Tuning a minibinder against a bacterial GAF domain

The starting design is a helical minibinder of 65 residues that rests its first two helices against the target, a bacterial GAF domain-containing protein.

Target sequence, possibly one domain of the protein: MSPEELSYLIPEDVLARLREVASAPNAKERLPFEVVHILKNNYPYYDWVGIYNLEEDDTLVLGPFLGKPSPHTRIKTDSGICGAAVREEQTIIIDDVNADPRYLACSLETKSEIVVPIFKNGVVVGEIDIDSHKHAAFTEVDRKLLEEIAVILSQVY

Starting binder: NKERRNEVMNIFEQRAKDEAESDKEFSEIMDGIFEEATDETIAKIDEPLVEGVKPLFDKIVKKLQ

Co-folded model of the target and the binder:
């Protein structure tokens, strides 16, 4: 992992901080905003960070986010990379969004994407969605961190 | 209204990120936002919301000083 990938906080410090937030009395509403902030603020190649919540009608509804406003505030689970992550029940890493027919165009600047489902009691309840302006920005290091964050997030679902 | 609260809270988060000089300061601003952003105060925010949140946001930041 290059020094630029760790320019602010290391993954252990990010997780420790989020576990502290998760223990606070107001964690239910607050934790998702803190997740979005710490990720966006500490990883320069995370150009858009958002959390979608899965509604009972199979719609992913955008909650907290940081970055350029997205036109995709509601996504059906049969559409896009975000929908695919729900159906496949696993993290999806796309090195080049413009080469993937599932991609719902959000921004001309977006080159790669990672989508990480949040599980509660074995069921997808939401997902972390991150876009980068760099091709192939997301590696197994990012997957590991974000999947651990998703476990922390599940505590408030 | 859940949709209005969600939109307002995202605008607040962006302003808090722009204002804060540290993660600790961000968290303090967000604490203030969650304390002051009630259904009543959110209902009184003028359109467009991007501009309308400013008086309440400035009040929150001022209380932290």

On binder helix 1, N6 and N10 hydrogen-bond to the backbone of a target strand. The binder's M9, E13, M30 and F34 gather around target F33, while its R5 and D31 form salt bridges with target E29 and R30, respectively.

All structures and effects on binding here are computed predictions, not measurements. Each round applies edits to the template, the best binder so far.

1. E13F replaces a glutamate lying against target F33 and L66, and F34L shrinks a ring touching target E29, R30 and F33. Is this variant predicted to bind less or more avidly than the start? More avidly, and it becomes the template. F13 keeps the old contacts and adds target V36, H37, P64 and F65, while L34 lets go of target F33. An aromatic ring probably suits this largely nonpolar patch better than a carboxylate, though either edit could contribute.

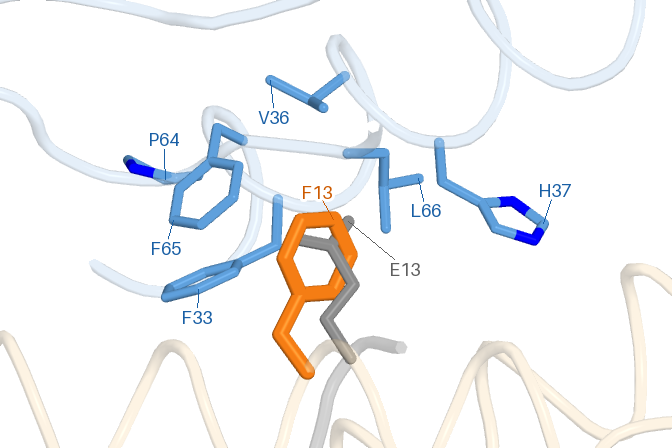
E13F, with the old side chain gray, the new one orange, and target F33, V36, H37, P64, F65 and L66 blue. Dashes in these pictures mark polar contacts in a single prediction; the description keeps to bonds found in a majority of the models.

2. L34I reshapes a side chain touching target E29 and R30, and T41V alters a helix 3 position with no lasting target contact. Is the predicted effect beneficial, detrimental or neutral? Beneficial, so both edits stay. I34 touches the same partners, V41 has none, and binder K17 loses its hydrogen bond to target N41. The contacts do not explain the gain.

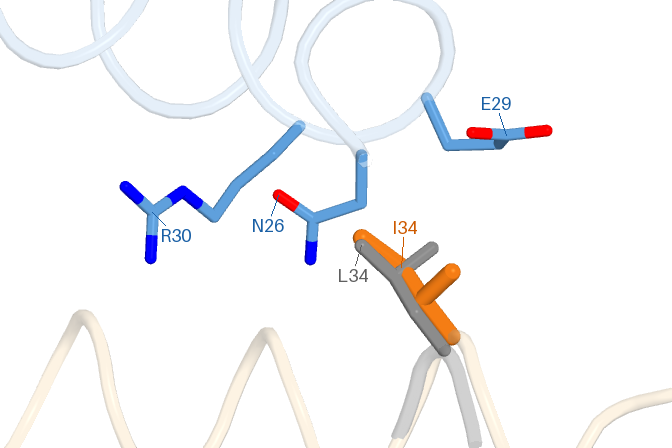
L34I beside target N26, E29 and R30.

3. D23E lengthens an acid that now only grazes target H37 and N41, and S27D replaces a serine hydrogen-bonded to target R17 and E34. Is the target expected to be held more firmly? Yes, and this is the new template. E23 hydrogen-bonds to target H37 and N41, and D27 forms salt bridges with target R17 and R30, despite the nearby negative charge of target E34. Longer reach, charge pairing or both may account for the improvement.

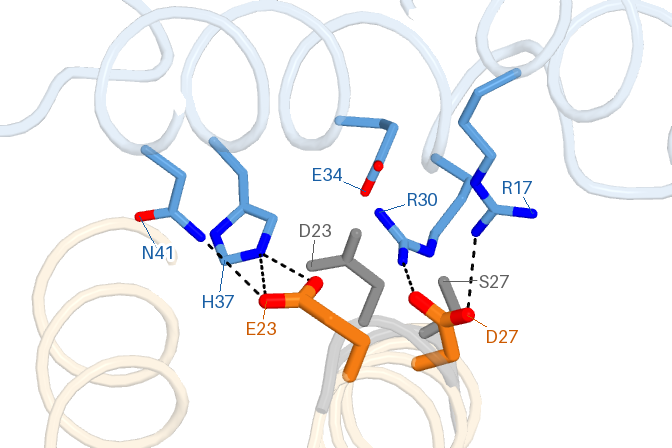
S27D and D23E with target R17, R30, E34, H37 and N41.

4. K2G removes a lysine paired with target E55, and E3D shortens an acid paired with target R74. Does this strengthen, weaken or preserve predicted binding? It roughly preserves it, and the template stands. G2 loses the salt bridge, while D3 keeps its own. The lost pair, near the binder's tip, probably adds little.

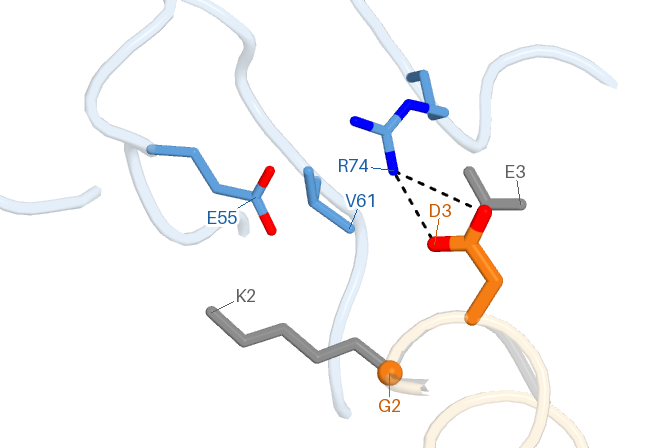
E3D and K2G near target E55, V61 and R74.

5. E23A trims the glutamate bonded to target H37 and N41, and D27R reverses the charge facing target R17 and R30. Is the variant expected to bind worse? Yes, far worse, and it is set aside. A23 falls out of contact, and R27 lies against both target arginines. Repulsion is a likely cause, though the missing hydrogen bonds may add to it.

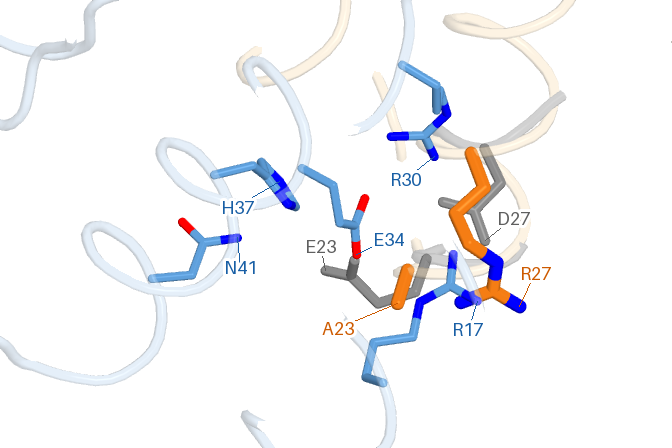
D27R and E23A among target R17, R30, E34, H37 and N41.

6. F13M replaces the ring nestled among target F33, V36, H37, F65 and L66, and V50E puts a charge on helix 4, off the interface. Can you make these edits without losing predicted binding? No, it likely drops, so neither is kept. M13 trades target H37 for P64, and E50 has no stable target partner. A flexible chain may fill the patch less well than a ring, or the new charge may unsettle the binder's fold.

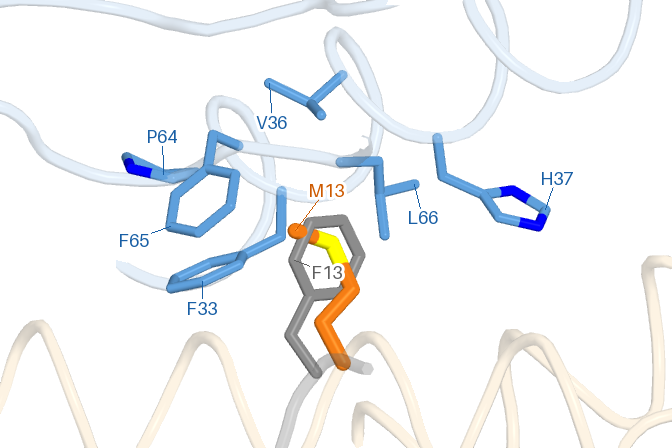
F13M against target F33, V36, H37, P64, F65 and L66.

7. Q14R changes a glutamine that brushes target L66, and D31F replaces an acid bonded to target N26 and R30. Does the modelled variant bind less or more avidly? Less avidly, so the template holds. R14 gains a hydrogen bond to the backbone of target G67, while F31 merely rests on target N26. Losing the aspartate's hydrogen bond and salt bridge plausibly outweighs that gain.

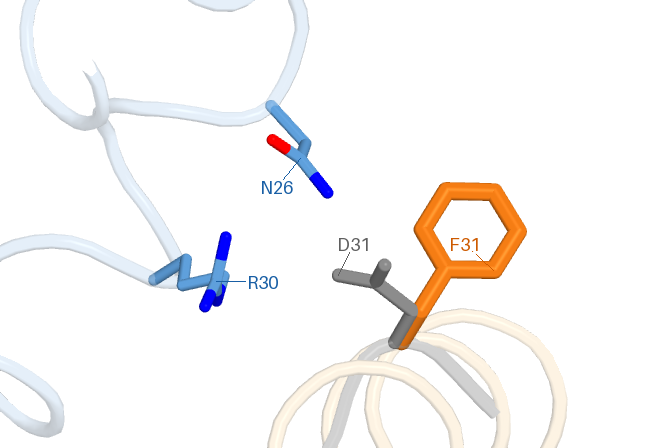
D31F beside target N26 and R30.

8. F13P puts proline in place of the ring in the nonpolar patch, and F26L shrinks the ring on target H37. Would you forecast a beneficial, detrimental or neutral change? Strongly detrimental, by prediction, and the edits are dropped. No reliable bound arrangement emerges, so there are no contacts to read. Proline lacks the backbone hydrogen bond donor that a helix relies on, and may distort helix 1.

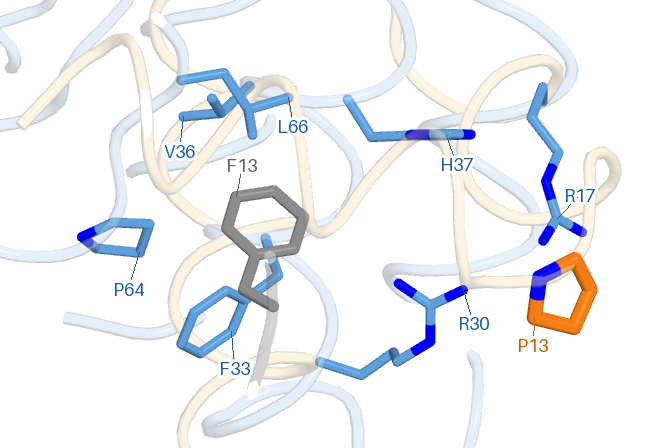
F13P, with the variant laid onto the earlier design's pose, near target F33, V36, H37, P64 and L66.

9. F26L again shrinks the ring on target H37, while D27I replaces the acid paired with target R17 and R30. Is the predicted grip firmer? No, far looser, and the template is unchanged. L26 still touches target H37, but I27 only skims target R30. The lost salt bridges are the likelier cause, even though binder E23 now pairs with target R17; a cost from F26L remains possible.

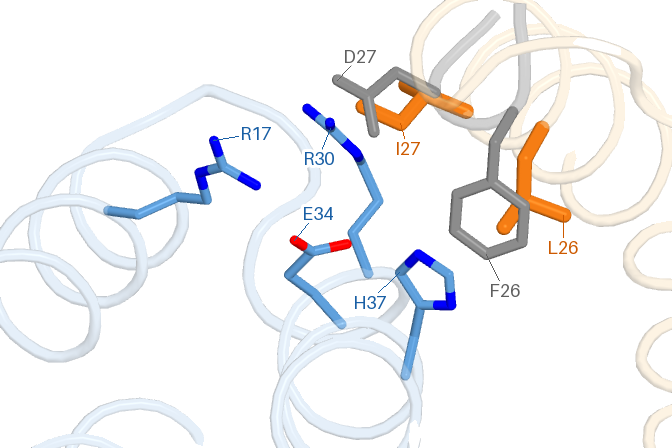
D27I and F26L with target R17, R30, E34 and H37.

10. E3Q neutralizes the partner of target R74, and E23K reverses the charge of the residue bonded to target H37 and N41. Is computed binding strengthened, weakened or preserved? About preserved, so the template stays. Q3 loses its salt bridge. K23 leans on target H37 and pairs with target E34, but also nears the positive target R17 and R30. These effects may offset one another, and neither position seems to require an acid.

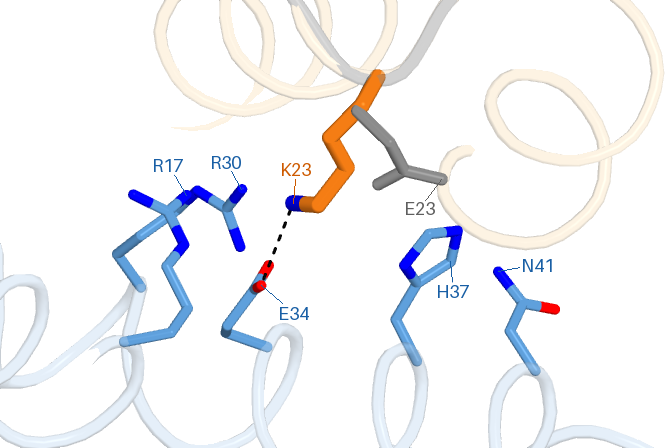
E23K among target R17, R30, E34, H37 and N41.

11. M9F enlarges a side chain on target F33, and F13L swaps the ring in the nonpolar patch for leucine. Should we expect worse binding? Yes, worse, and neither edit survives. F9 still meets target F33, but L13 reaches only target F33 and L66. Leucine probably underfills the patch, and the new ring at position 9 does not rescue the design.

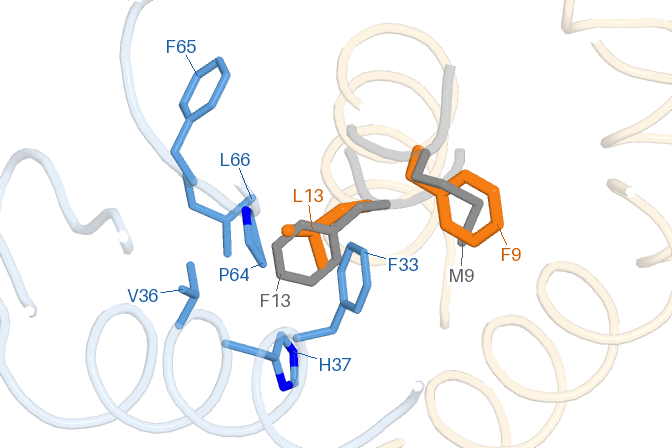
F13L and M9F against target F33, V36, H37, P64, F65 and L66.

12. F13W enlarges the ring in that patch, and K17P replaces a lysine that bonds to target N41 and touches target L66. Could you order this variant without expecting a loss? No, predicted binding falls steeply, and it is discarded. The binder cannot be placed on the target with confidence. Proline may break helix 1, or tryptophan may be too bulky; this round cannot separate the two.

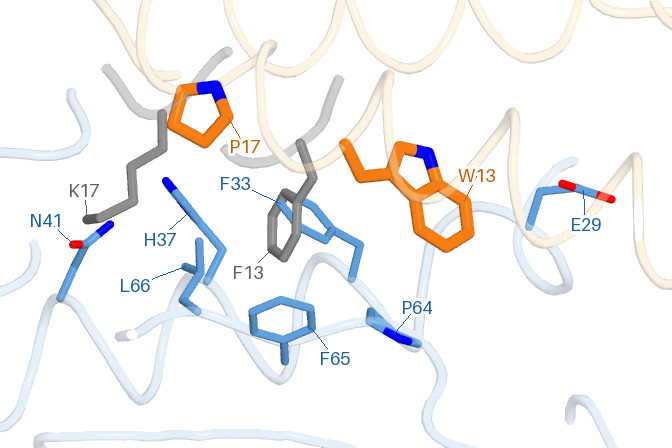
F13W and K17P near target F33, H37, N41, F65 and L66.

13. D27M removes the acid paired with target R17 and R30, and M30Q makes a side chain on target R30 and F33 polar. Less avid or more, in the prediction? Far less, so the template remains. M27 scarcely reaches target R17, and Q30 only grazes target F33. Giving up salt bridges and nonpolar packing together probably loosens helix 2's hold.

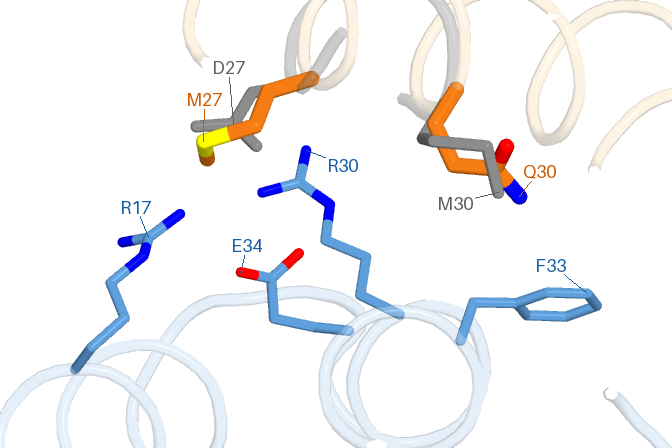
D27M and M30Q with target R17, R30, F33 and E34.

14. F13L again replaces the ring in the nonpolar patch, and V41T restores the original threonine away from the interface. Which label fits the prediction: beneficial, detrimental or neutral? Detrimental, and both are left behind. L13 loses target V36, H37 and F65, while T41 stays out of contact. This again points to poorer filling, although position 41 could act through the fold.

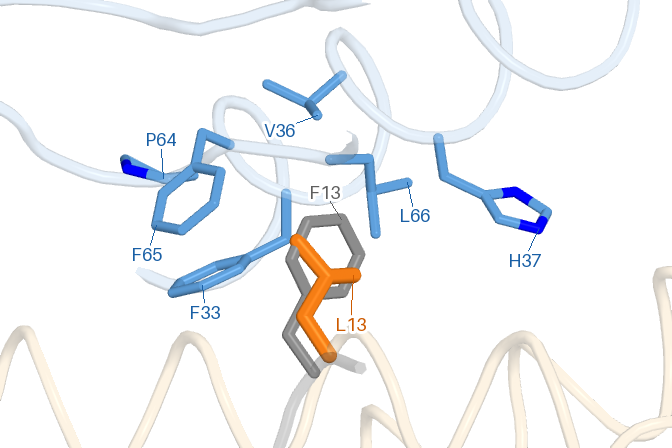
F13L beside target F33, V36, H37, P64, F65 and L66.

15. R5M replaces the arginine paired with target E29, and F13L shrinks the same central ring. Does the target end up more firmly bound in the model? No, less firmly, so the template is retained. M5 makes no lasting contact, and L13 again keeps only target F33 and L66. Since the other F13L variants also decline, the salt bridge's own worth is unclear.

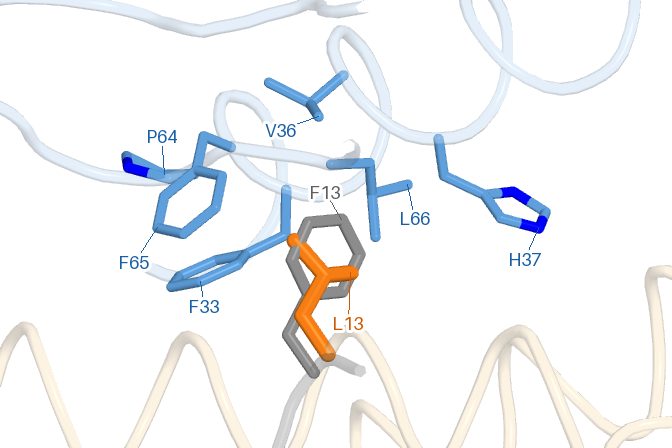
F13L facing target F33, V36, H37, P64, F65 and L66.

16. K2Y replaces the lysine paired with target E55, and F26S strips the ring resting on target H37. Would you estimate that binding is strengthened, weakened or preserved? Greatly weakened, as computed, and the edits are rejected. The binder shifts: Y2 brushes target L62, G63 and P64, S26 loses contact, and binder N6 and N10 lose hydrogen bonds to the backbone of target L62 and G63. Because round 4 tolerates losing K2, the missing ring is the likelier cause, though tyrosine may also disturb the fit.

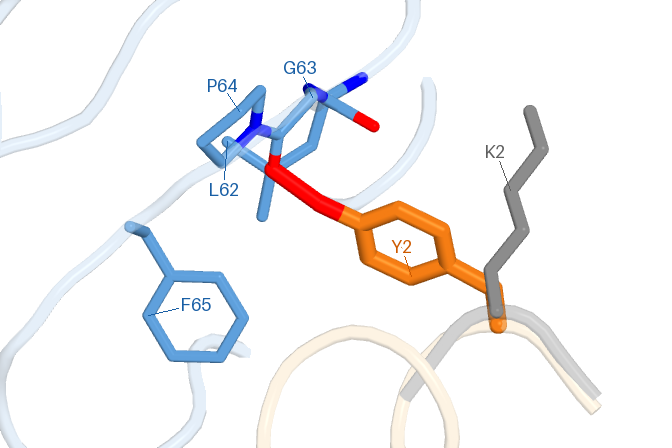
K2Y, with the old binder laid onto the new pose, beside target L62, G63, P64 and F65.

The best design is the template from round 3, carrying E13F, D23E, S27D, F34I and T41V. It is predicted to bind far better than the start, and its interface is modelled with confidence.

Final binder: NKERRNEVMNIFFQRAKDEAESEKEFDEIMDGIIEEATDEVIAKIDEPLVEGVKPLFDKIVKKLQ

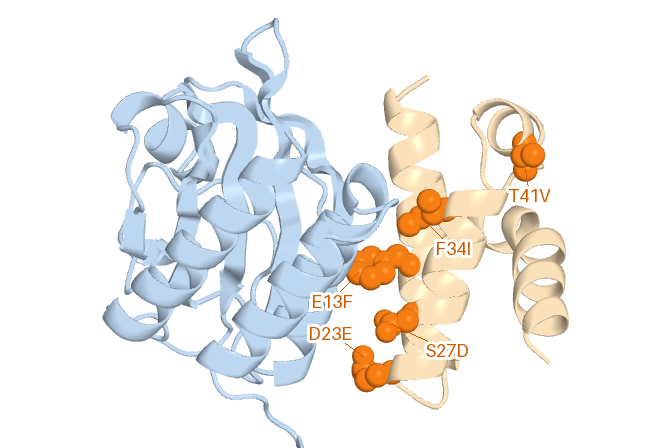
The final complex, with the target pale blue, the binder pale orange, and side chains that differ from the start as orange spheres.

The predictions favor two main anchors, both inferred from paired edits: phenylalanine at binder position 13, filling the patch around target F33, and aspartate at position 27, meeting target R17 and R30. Around these, they favor keeping the binder's nonpolar F26, M30 and I34 and its acidic D31. Binder N6 and N10 hold the target strand in the model, though no edit tests them. Binder positions 2, 3 and 23 appear more forgiving. The changes to avoid are a smaller side chain at 13 or 26, a positive or nonpolar one at 27, a polar one at 30, and proline within helix 1.